Antibody Fv variants against a Parcubacteria ribosomal subunit interface protein

The binder covers a surface of β-strands and neighbouring loops on the ribosomal subunit interface protein from the Parcubacteria group. Much of this surface is polar or charged, with glutamates lying among basic side chains, amides and a few hydrophobic residues.

Target sequence: MYYMQLTIKSTNMELLPDIKVYIEQKFGNLEKFLKRFSGKPIELQVEVGKPSQHHHKGEIFYAEANLILPGKEFRAVNNNYDLRVAIDRVREELARQIVKYKEVRIENRK

Starting antibody Fv: VH: QVQLVQSGAEVKKPGASVKVSCKAFGYTFTKYRIHWVRQAPGQGLEWVGWIYINLGVTRYAQKFQGRVTMTRDTSISTAYMELSRLRSDDTAVYYCARSLKAVSHSSIGYWGQGTMVTVSS VL: DIQMTQSPSSVSASVGDRVTIACQASQSIIVRLNWYQQRPGKAPQLLIYKASFLQSGVPSRFSGSGSGTDFTLTINSLQPEDFATYYCQQGFSYPFTFGGGTKLEIK

Predicted complex (target, then binder):
Amino acid sequence: MYYMQLTIKSTNMELLPDIKVYIEQKFGNLEKFLKRFSGKPIELQVEVGKPSQHHHKGEIFYAEANLILPGKEFRAVNNNYDLRVAIDRVREELARQIVKYKEVRIENRK
Amino acid sequence: QVQLVQSGAEVKKPGASVKVSCKAFGYTFTKYRIHWVRQAPGQGLEWVGWIYINLGVTRYAQKFQGRVTMTRDTSISTAYMELSRLRSDDTAVYYCARSLKAVSHSSIGYWGQGTMVTVSS
Amino acid sequence: DIQMTQSPSSVSASVGDRVTIACQASQSIIVRLNWYQQRPGKAPQLLIYKASFLQSGVPSRFSGSGSGTDFTLTINSLQPEDFATYYCQQGFSYPFTFGGGTKLEIK
């Protein structure tokens, strides 16, 4: 029985414990939308980053998430000068895609 | 030290299929996506699709959907692209290339040498 | 599909010149824009990713800028080895698409 494997990577920034915990908490509950894939390999890959190591005031952060299911991939990207906002929007968009995918499948069974 | 080595040139007739191989060296093969990109003689670059090696999940450009199959054999660190029902406008150099990053895969960082596929009657 | 339009299609310049190549996306791609160099008879090579990040091993005379729909690649102090065709590519949405290329020729 598989649970969603969450991988977090960073680029040009240290992945501090508070950001890592934030990502884990924000993305950790997506498993509830994916119960029908139980027993199948599921990966959620999250990357956060900034333009350069020396980029400071006014820097724009990026976030990307790729949810990989059997035969299906969902992808969301966002950039924001507030890293936590970029993470939030990526998670929200990913959740929206998952919900829409489930709704289409339920409707098609009717 | 990342290196991708592709199979040799192929000459095919219309209606046939071709399977190009791409052997990977110098990195953990399963962690990355392999893109396939083609270039017709004297023309620009066209993205065909990618395969995520660890799970074998694929994404194809719509124009190739139904004719292309991307696979891999992790035991020999090799990716494959098969294109069926070939026609003359499939004549191109086919490149395999590893994504620059494991997660942010949209940047194509390390390219094989290319495989010329010629389709002629 | 997102269309990528490069200009000019070719440029002729001298060693030491500053060259600027433009790339325009048909819709916003934020900063998901890559630049590649392809020398004659060779595979493409990544120069710049995410609009402005310089790939390892690429000379600092190359730089990229832009966001949204309008992007530029700049080569300062052009060198003989910079003879190549340059491609932009968007990595925002599938299918990933390339610009038509800009051929750089030395006078």
């Amino acid at each position: 029985m598989y649970y969603m494997q969450l991988t977090i990577k960073s680029t040009n920034m240290e992945l501090l414990p508070d950001i890592k915990v934030y990502i884990e908490q924000k993305f950790g509950n997506l498993e509830k939308f994916l119960k029908r894939f139980s027993g199948k390999p599921i990966e959620l890959q999250v990357e956060v980053g900034k333009p350069s190591q020396h980029h400071h005031k006014g820097e724009i952060f990026y976030a990307e998430a790729n949810l990989i299911l059997p035969g299906k991939e969902f992808r969301a990207v966002n950039n924001n000068y507030d890293l936590r906002v970029a993470i939030d929007r990526v998670r929200e968009e990913l959740a929206r895609q998952i919900v829409k995918y489930k709704e289409v499948r339920i409707e098609n069974r009717k | 030290q990342v290196q991708l080595v592709q199979s040799g040139a192929e000459v095919k007739k219309p209606g046939a299929s071709v399977k190009v191989s791409c052997k990977a060296f110098g990195y953990t093969f399963t962690k990355y996506r392999i893109h396939w990109v083609r270039q017709a003689p004297g023309q620009g670059l066209e993205w065909v699709g990618w395969i995520y090696i660890n799970l074998g999940v694929t994404r194809y450009a719509q124009k190739f959907q139904g004719r292309v199959t991307m696979t891999r054999d992790t035991s020999i660190s090799t990716a494959y692209m098969e294109l069926s029902r070939l026609r003359s406008d499939d004549t191109a150099v086919y490149y395999c290339a590893r994504s620059l990053k494991a997660v942010s895969h949209s940047s194509i960082g390390y390219w094989g040498q290319g495989t010329m596929v010629t389709v002629s009657s | 599909d997102i269309q990528m339009t490069q200009s000019p299609s070719s440029v002729s310049a001298s060693v030491g010149d500053r060259v600027t190549i433009a790339c325009q996306a048909s819709q916003s791609i934020i900063v998901r824009l890559n630049w590649y160099q392809q020398r004659p008879g060779k595979a493409p090579q990544l120069l710049i990713y995410k609009a402005s990040f310089l790939q390892s091993g690429v000379p600092s005379r190359f730089s990229g800028s832009g966001s949204g729909t309008d992007f530029t690649l700049t080569i300062n102090s052009l060198q003989p080895e910079d003879f190549a065709t340059y491609y932009c590519q968007q990595g925002f949405s599938y299918p990933f698409t390339f610009g038509g290329g800009t051929k750089l020729e030395i006078k």

Binder residues carry the prefix H: for the heavy chain or L: for the light chain, and residues without a prefix belong to the target. Numbering runs sequentially along each chain rather than by an antibody scheme. All structures and outcomes here come from computation, not from experiment. Each variant is made from the running best, initially the starting design, and compared with it.

With H:N54→I, the binder is predicted to hold the target much less tightly. In CDR-H2, H:N54 hydrogen-bonds to E43 on a target strand. The variant has no reliable pose, but isoleucine cannot make that bond, and a nonpolar group plausibly makes a poor neighbour for the carboxylate.

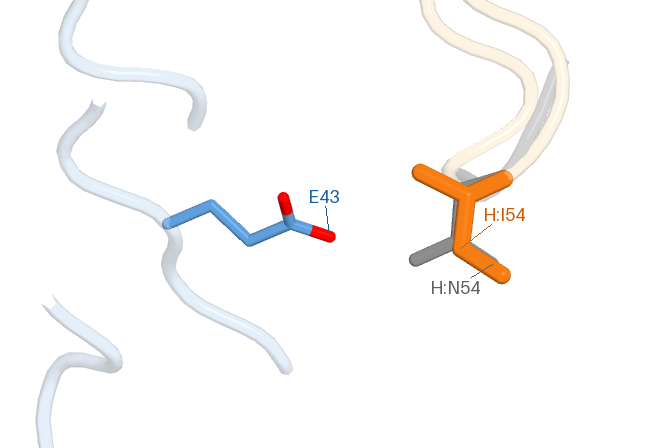
H:N54→I laid onto the earlier pose, with the old side chain in gray, the new one in orange and target E43 in blue. Throughout, dashed lines are the polar contacts of just the one model drawn; only those that persist from model to model count as bonds in the text.

H:Y52→A likely gives a far poorer binder than the running best. This CDR-H2 tyrosine hydrogen-bonds to E43 and Q45 while resting against E43 and I68. How the variant sits is uncertain, but alanine has neither ring nor hydroxyl, so it probably gives up both packing and polar contact.

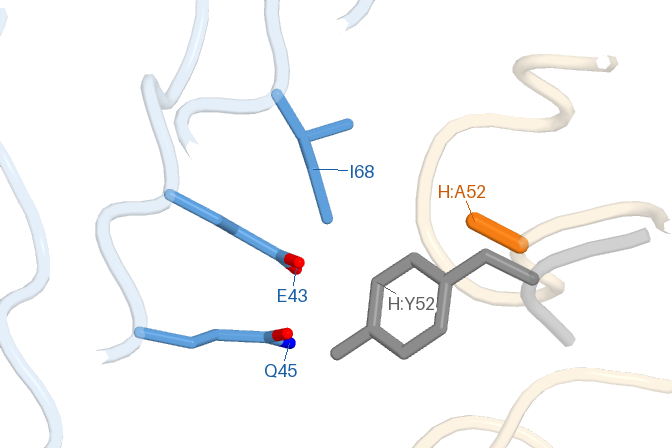
H:Y52→A with target E43, Q45 and I68.

H:V103→L seems to diminish predicted affinity sharply. From CDR-H3, H:V103 lies against K9, Q45, V46 and E47, and its backbone hydrogen-bonds to N66. The leucine variant cannot be placed with confidence. Since both side chains are aliphatic, hydrophobicity alone does not appear to satisfy this site.

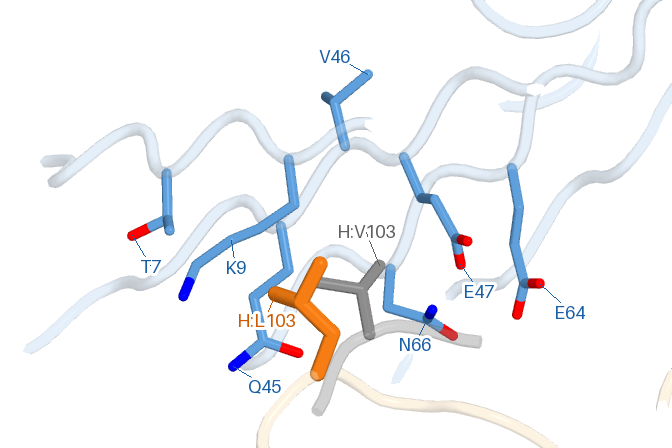
H:V103→L among target K9, Q45, V46, E47 and N66.

For modelled binding, H:V103→W is very harmful. It puts a broad, rigid indole where valine meets the strands around K9 and Q45. A mismatch of shape is possible, though there is no dependable pose to confirm it.

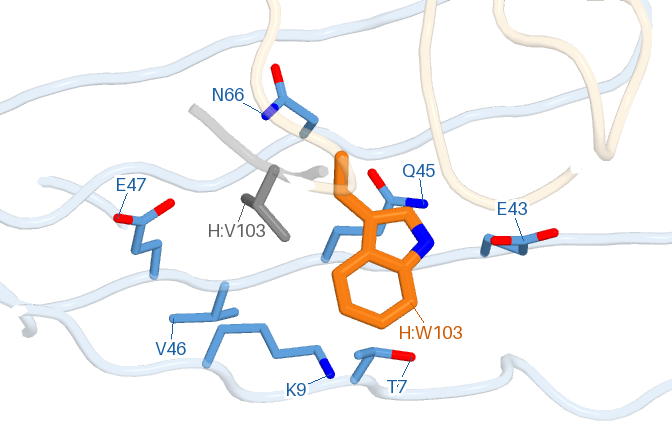
H:V103→W laid onto the earlier pose, near target K9, Q45, E47 and N66.

The computed verdict on L:F96→R is a large loss. L:F96, in CDR-L3, only grazes R75, and the arginine's contacts are unresolved. So slight a contact does not explain the result, although repulsion from R75 or disturbed packing between the antibody chains might.

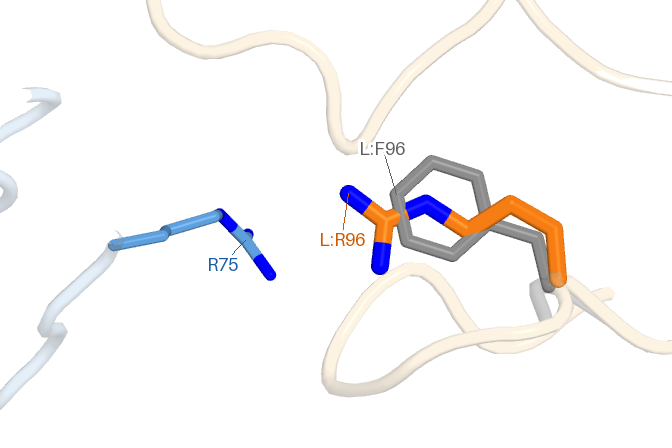
L:F96→R laid onto the earlier pose, beside target R75.

H:R59→L is predicted to be unfavorable for binding. H:R59, in CDR-H2, forms a salt bridge with E73 and hydrogen-bonds to its backbone. No trustworthy pose emerges for the variant, but a leucine side chain can supply neither interaction, which is the likely cost.

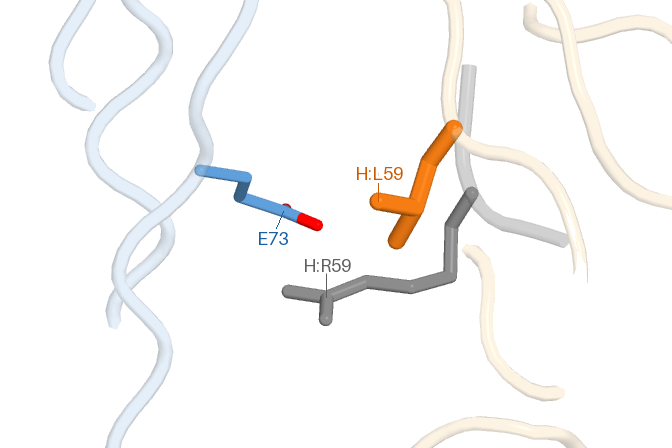
H:R59→L with target E73.

With H:S104→R, the modelled binder appears to grip the target far more weakly. In CDR-H3, H:S104 hydrogen-bonds to E64 through its hydroxyl and to E47 through its backbone. Arginine would complement these glutamates in charge, yet the variant finds no clear placement. Its length may be too much for a spot where the loop's backbone meets the target.

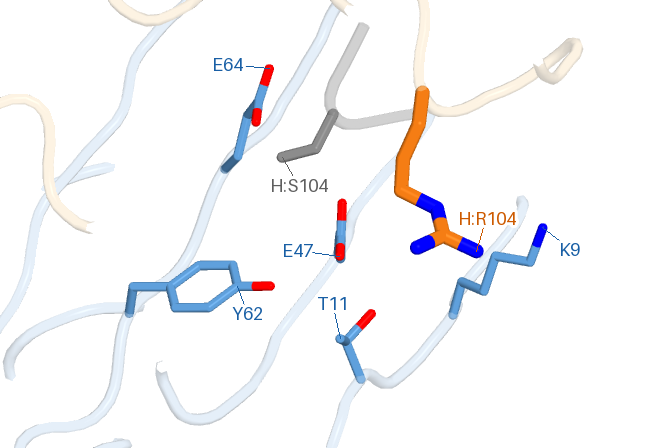
H:S104→R with target K9, T11, E47, Y62 and E64.

L:G91→D is expected to make a poorer binder than the running best. The backbone hydrogen bond from this CDR-L3 position to R75 survives. Elsewhere, Q45 loses its hydrogen bond with H:Y52 and gains one with the backbone of H:S104. This suggests that adding a side chain shifts the wider interface without earning a salt bridge to R75.

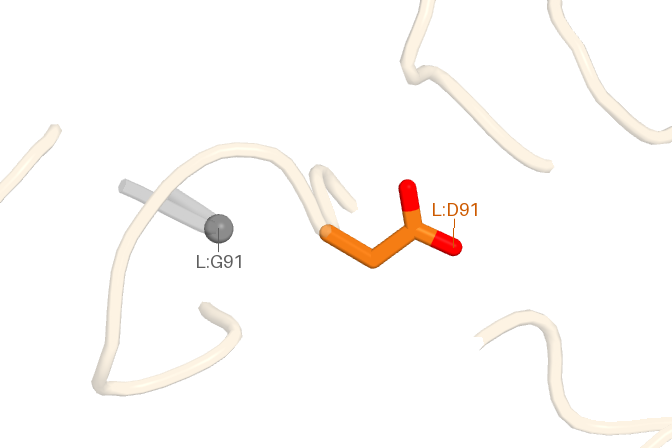
L:G91→D, with no target residue close enough to be drawn.

H:L55→I/H:S104→D seems to lower computed affinity. H:L55, in CDR-H2, nestles against P41, E43 and I68, while H:S104 bonds to E47 and E64. Isoleucine moves the side-chain branch nearer the backbone, and aspartate brings negative charge toward the glutamates. With the pose unsettled, this variant alone cannot assign the loss to either edit.

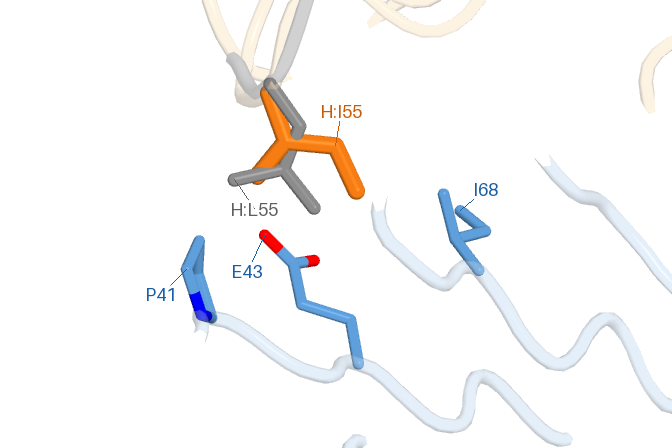
The H:L55→I edit of this pair laid onto the earlier pose, with target P41, E43 and I68.

For predicted binding, H:H105→Q/H:S106→R is highly damaging. Both CDR-H3 residues make only glancing contact, H:H105 with E64, N66, E73 and R75, and H:S106 with R75. The new arginine could be repelled by R75, but the variant's geometry is unreliable and the effects of the edits cannot be separated.

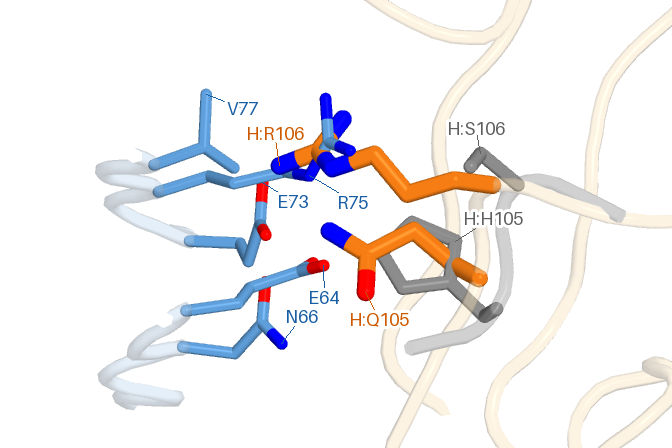
H:H105→Q/H:S106→R laid onto the earlier pose, with target E64, N66, E73, R75 and V77.

For H:L55→I alone, the predicted verdict is a large loss. No convincing pose results, but a β-branched isomer may be unable to reproduce leucine's fit against P41, E43 and I68. The same edit fares less badly alongside H:S104→D, so that aspartate is not necessarily harmful and may even offset some damage.

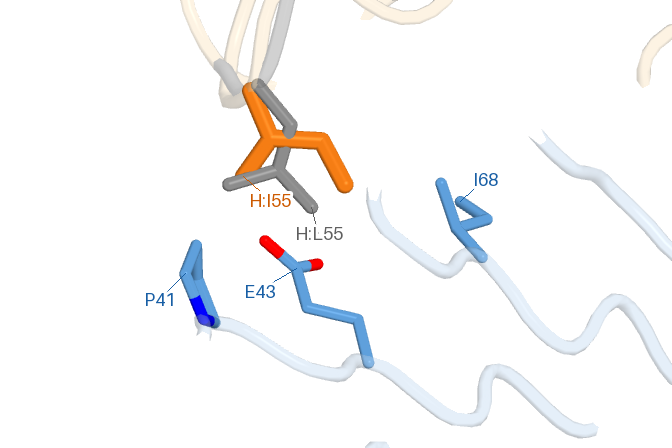
H:L55→I alone laid onto the earlier pose, with target P41, E43 and I68.

H:L55→N/H:H105→W is strongly unfavorable for modelled binding. Asparagine puts a polar amide where leucine covers the nonpolar P41 and I68, and tryptophan adds bulk where histidine skims E64, N66, E73 and R75. Either could be responsible, and the new contacts cannot be read with confidence.

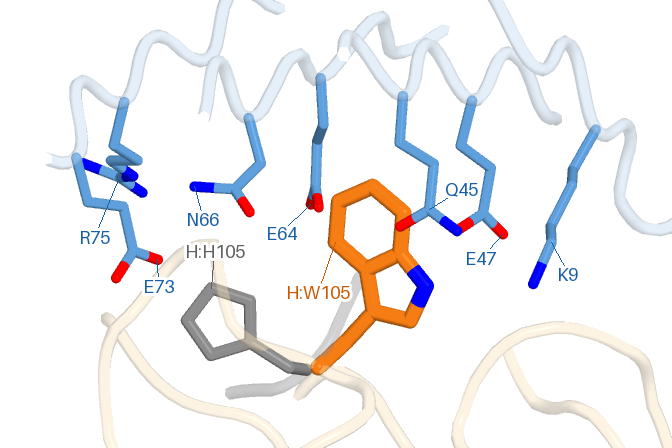
The H:H105→W edit of this pair, with target residues including E64, N66, E73 and R75.

With H:S104→K, the binder is expected to bind much less tightly. The hydroxyl that bonds to E64 is gone, and no well-defined complex shows a salt bridge replacing it. Lysine thus echoes arginine, supporting the inference that long basic side chains fit poorly here despite the acidic surroundings.

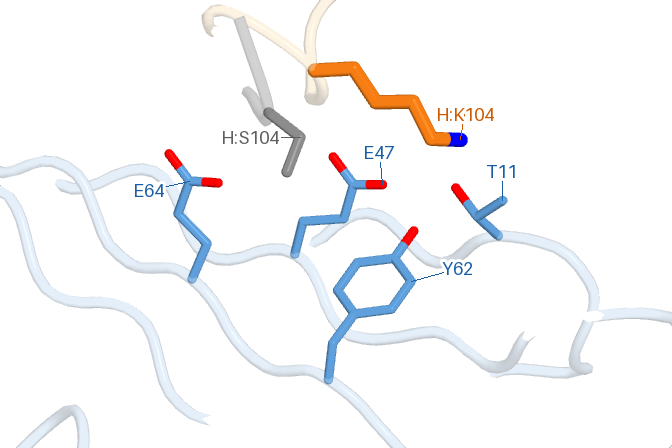
H:S104→K laid onto the earlier pose, with target T11, E47, Y62 and E64.

H:H105→P is predicted to give a far better binder than the running best. Where histidine only brushes the target, proline packs against R75, and L:Y94 in CDR-L3 gains packing on E73. Proline also restricts its own backbone, so it may hold CDR-H3 in a shape that suits the strands. The edit is carried forward.

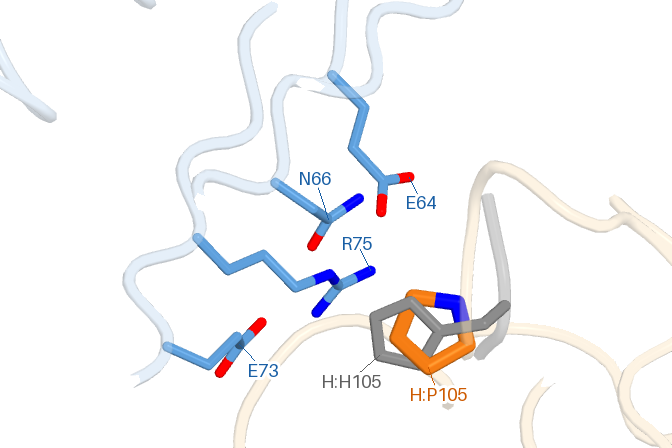
H:H105→P with target E64, N66, E73 and R75.

L:F53→N seems to enhance predicted affinity. In the running best, this CDR-L2 phenylalanine leans on T11, N12 and P51. Asparagine instead hydrogen-bonds to N12 and the backbone of P51. These target loops offer polar partners, which an amide probably serves better than a nonpolar ring does. The edit joins H:H105→P in the running best.

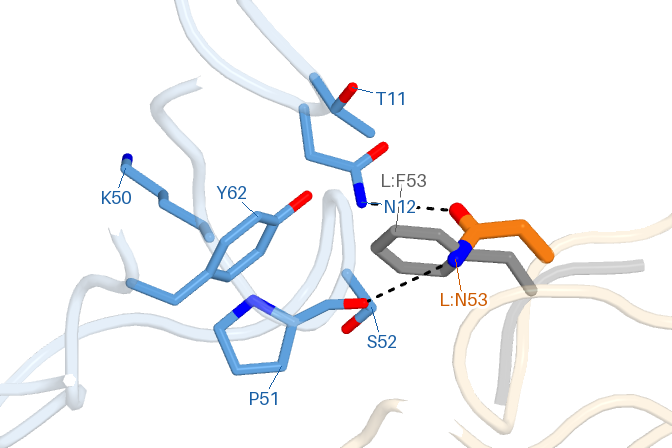
L:F53→N with target residues including T11, N12, P51 and S52.

For computed binding, H:V103→S is severely detrimental. Valine at this stage packs against T7, K9 and Q45. Serine keeps K9 and the backbone hydrogen bond to N66 but loses T7 and Q45, and new packing of L:I30 on N78 does not compensate. The smaller, polar side chain probably covers too little of the strands.

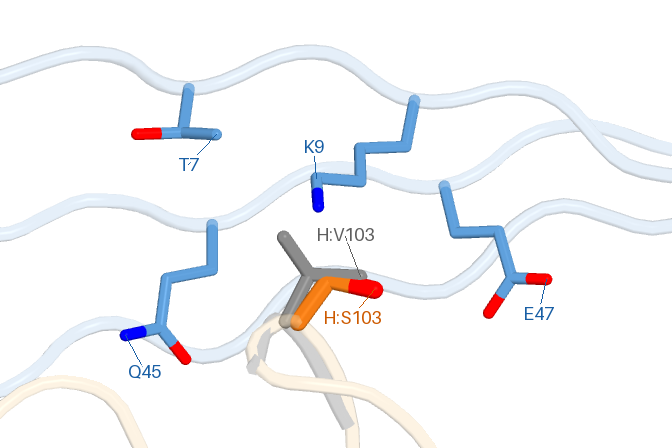
H:V103→S with target T7, K9, Q45 and E47.

H:V103→Y/L:R32→K is favorable for predicted binding. Tyrosine packs against K9, Q45 and E47, giving up T7 but keeping the backbone bond to N66. In CDR-L1, lysine retains arginine's salt bridge with E64 and its packing on V77, and adds a salt bridge with E47 and packing on Y62, though it too lies near the like-charged R75. L:I30 gains contact with Y62, V77 and N78, while L:K50 loses its packing on Y62 and L:N53 its bond to the P51 backbone.

Tyrosine's flat ring and polar tip may suit the strands in a way that leucine and tryptophan, tried on the starting design, do not. The gain could equally come from the lysine, since neither edit is tested alone. Both are carried forward.

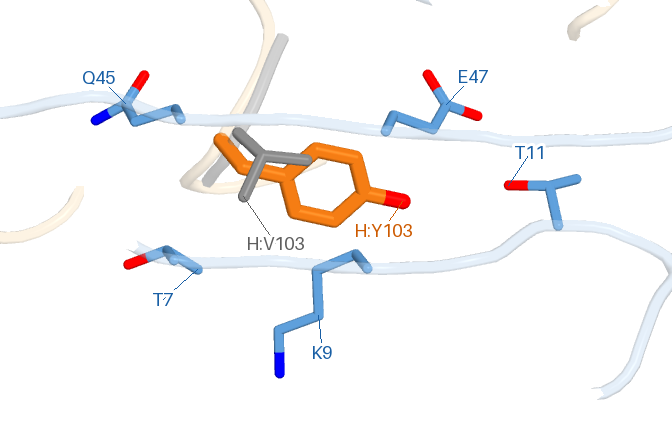
The H:V103→Y edit of this pair, with target T7, K9, T11, Q45 and E47.

The overall best design is H:V103→Y/H:H105→P/L:R32→K/L:F53→N. It is predicted to bind far better than the starting design, and its interface is modelled with confidence.

Final sequence: VH: QVQLVQSGAEVKKPGASVKVSCKAFGYTFTKYRIHWVRQAPGQGLEWVGWIYINLGVTRYAQKFQGRVTMTRDTSISTAYMELSRLRSDDTAVYYCARSLKAYSPSSIGYWGQGTMVTVSS VL: DIQMTQSPSSVSASVGDRVTIACQASQSIIVKLNWYQQRPGKAPQLLIYKASNLQSGVPSRFSGSGSGTDFTLTINSLQPEDFATYYCQQGFSYPFTFGGGTKLEIK

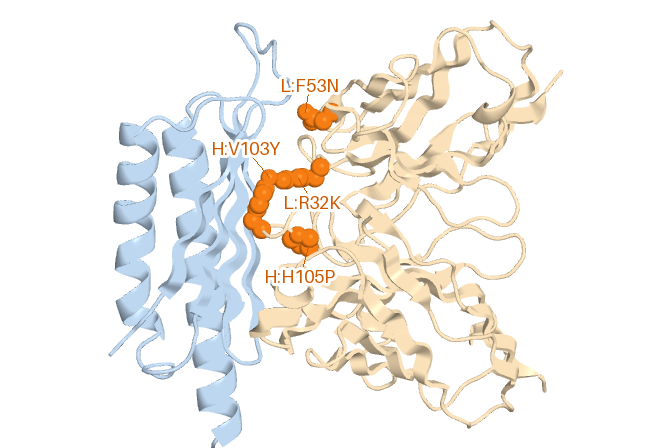
The whole final complex, with the target in pale blue, the binder in pale orange and the side chains that differ from the start as orange spheres.

Against this target, the predictions favor a CDR-H2 that combines polar bonds with well-shaped packing. Tyrosine at H:52 and asparagine at H:54 hydrogen-bond to E43, leucine at H:55 covers P41 and I68, and arginine at H:59 pairs with E73. In CDR-H3 they favor proline at H:105 against R75 and a small hydrogen-bonding residue, serine, at H:104 beside E64. Position H:103 needs to cover K9 and Q45 and is selective about how: valine serves, as does tyrosine in the company of L:K32.

On the light chain, the favored design has that lysine bridging E47 and E64, an amide at L:53 facing N12, and the backbones of L:G91 and L:F92 bonding to R75. The predictions argue against stripping the polar groups from CDR-H2, against isoleucine at H:55, and against leucine, tryptophan or serine at H:103. They also disfavor adding charge merely because an opposite charge is near, as with arginine or lysine at H:104 and aspartate at L:91, and placing arginine at L:96 beside the target's R75.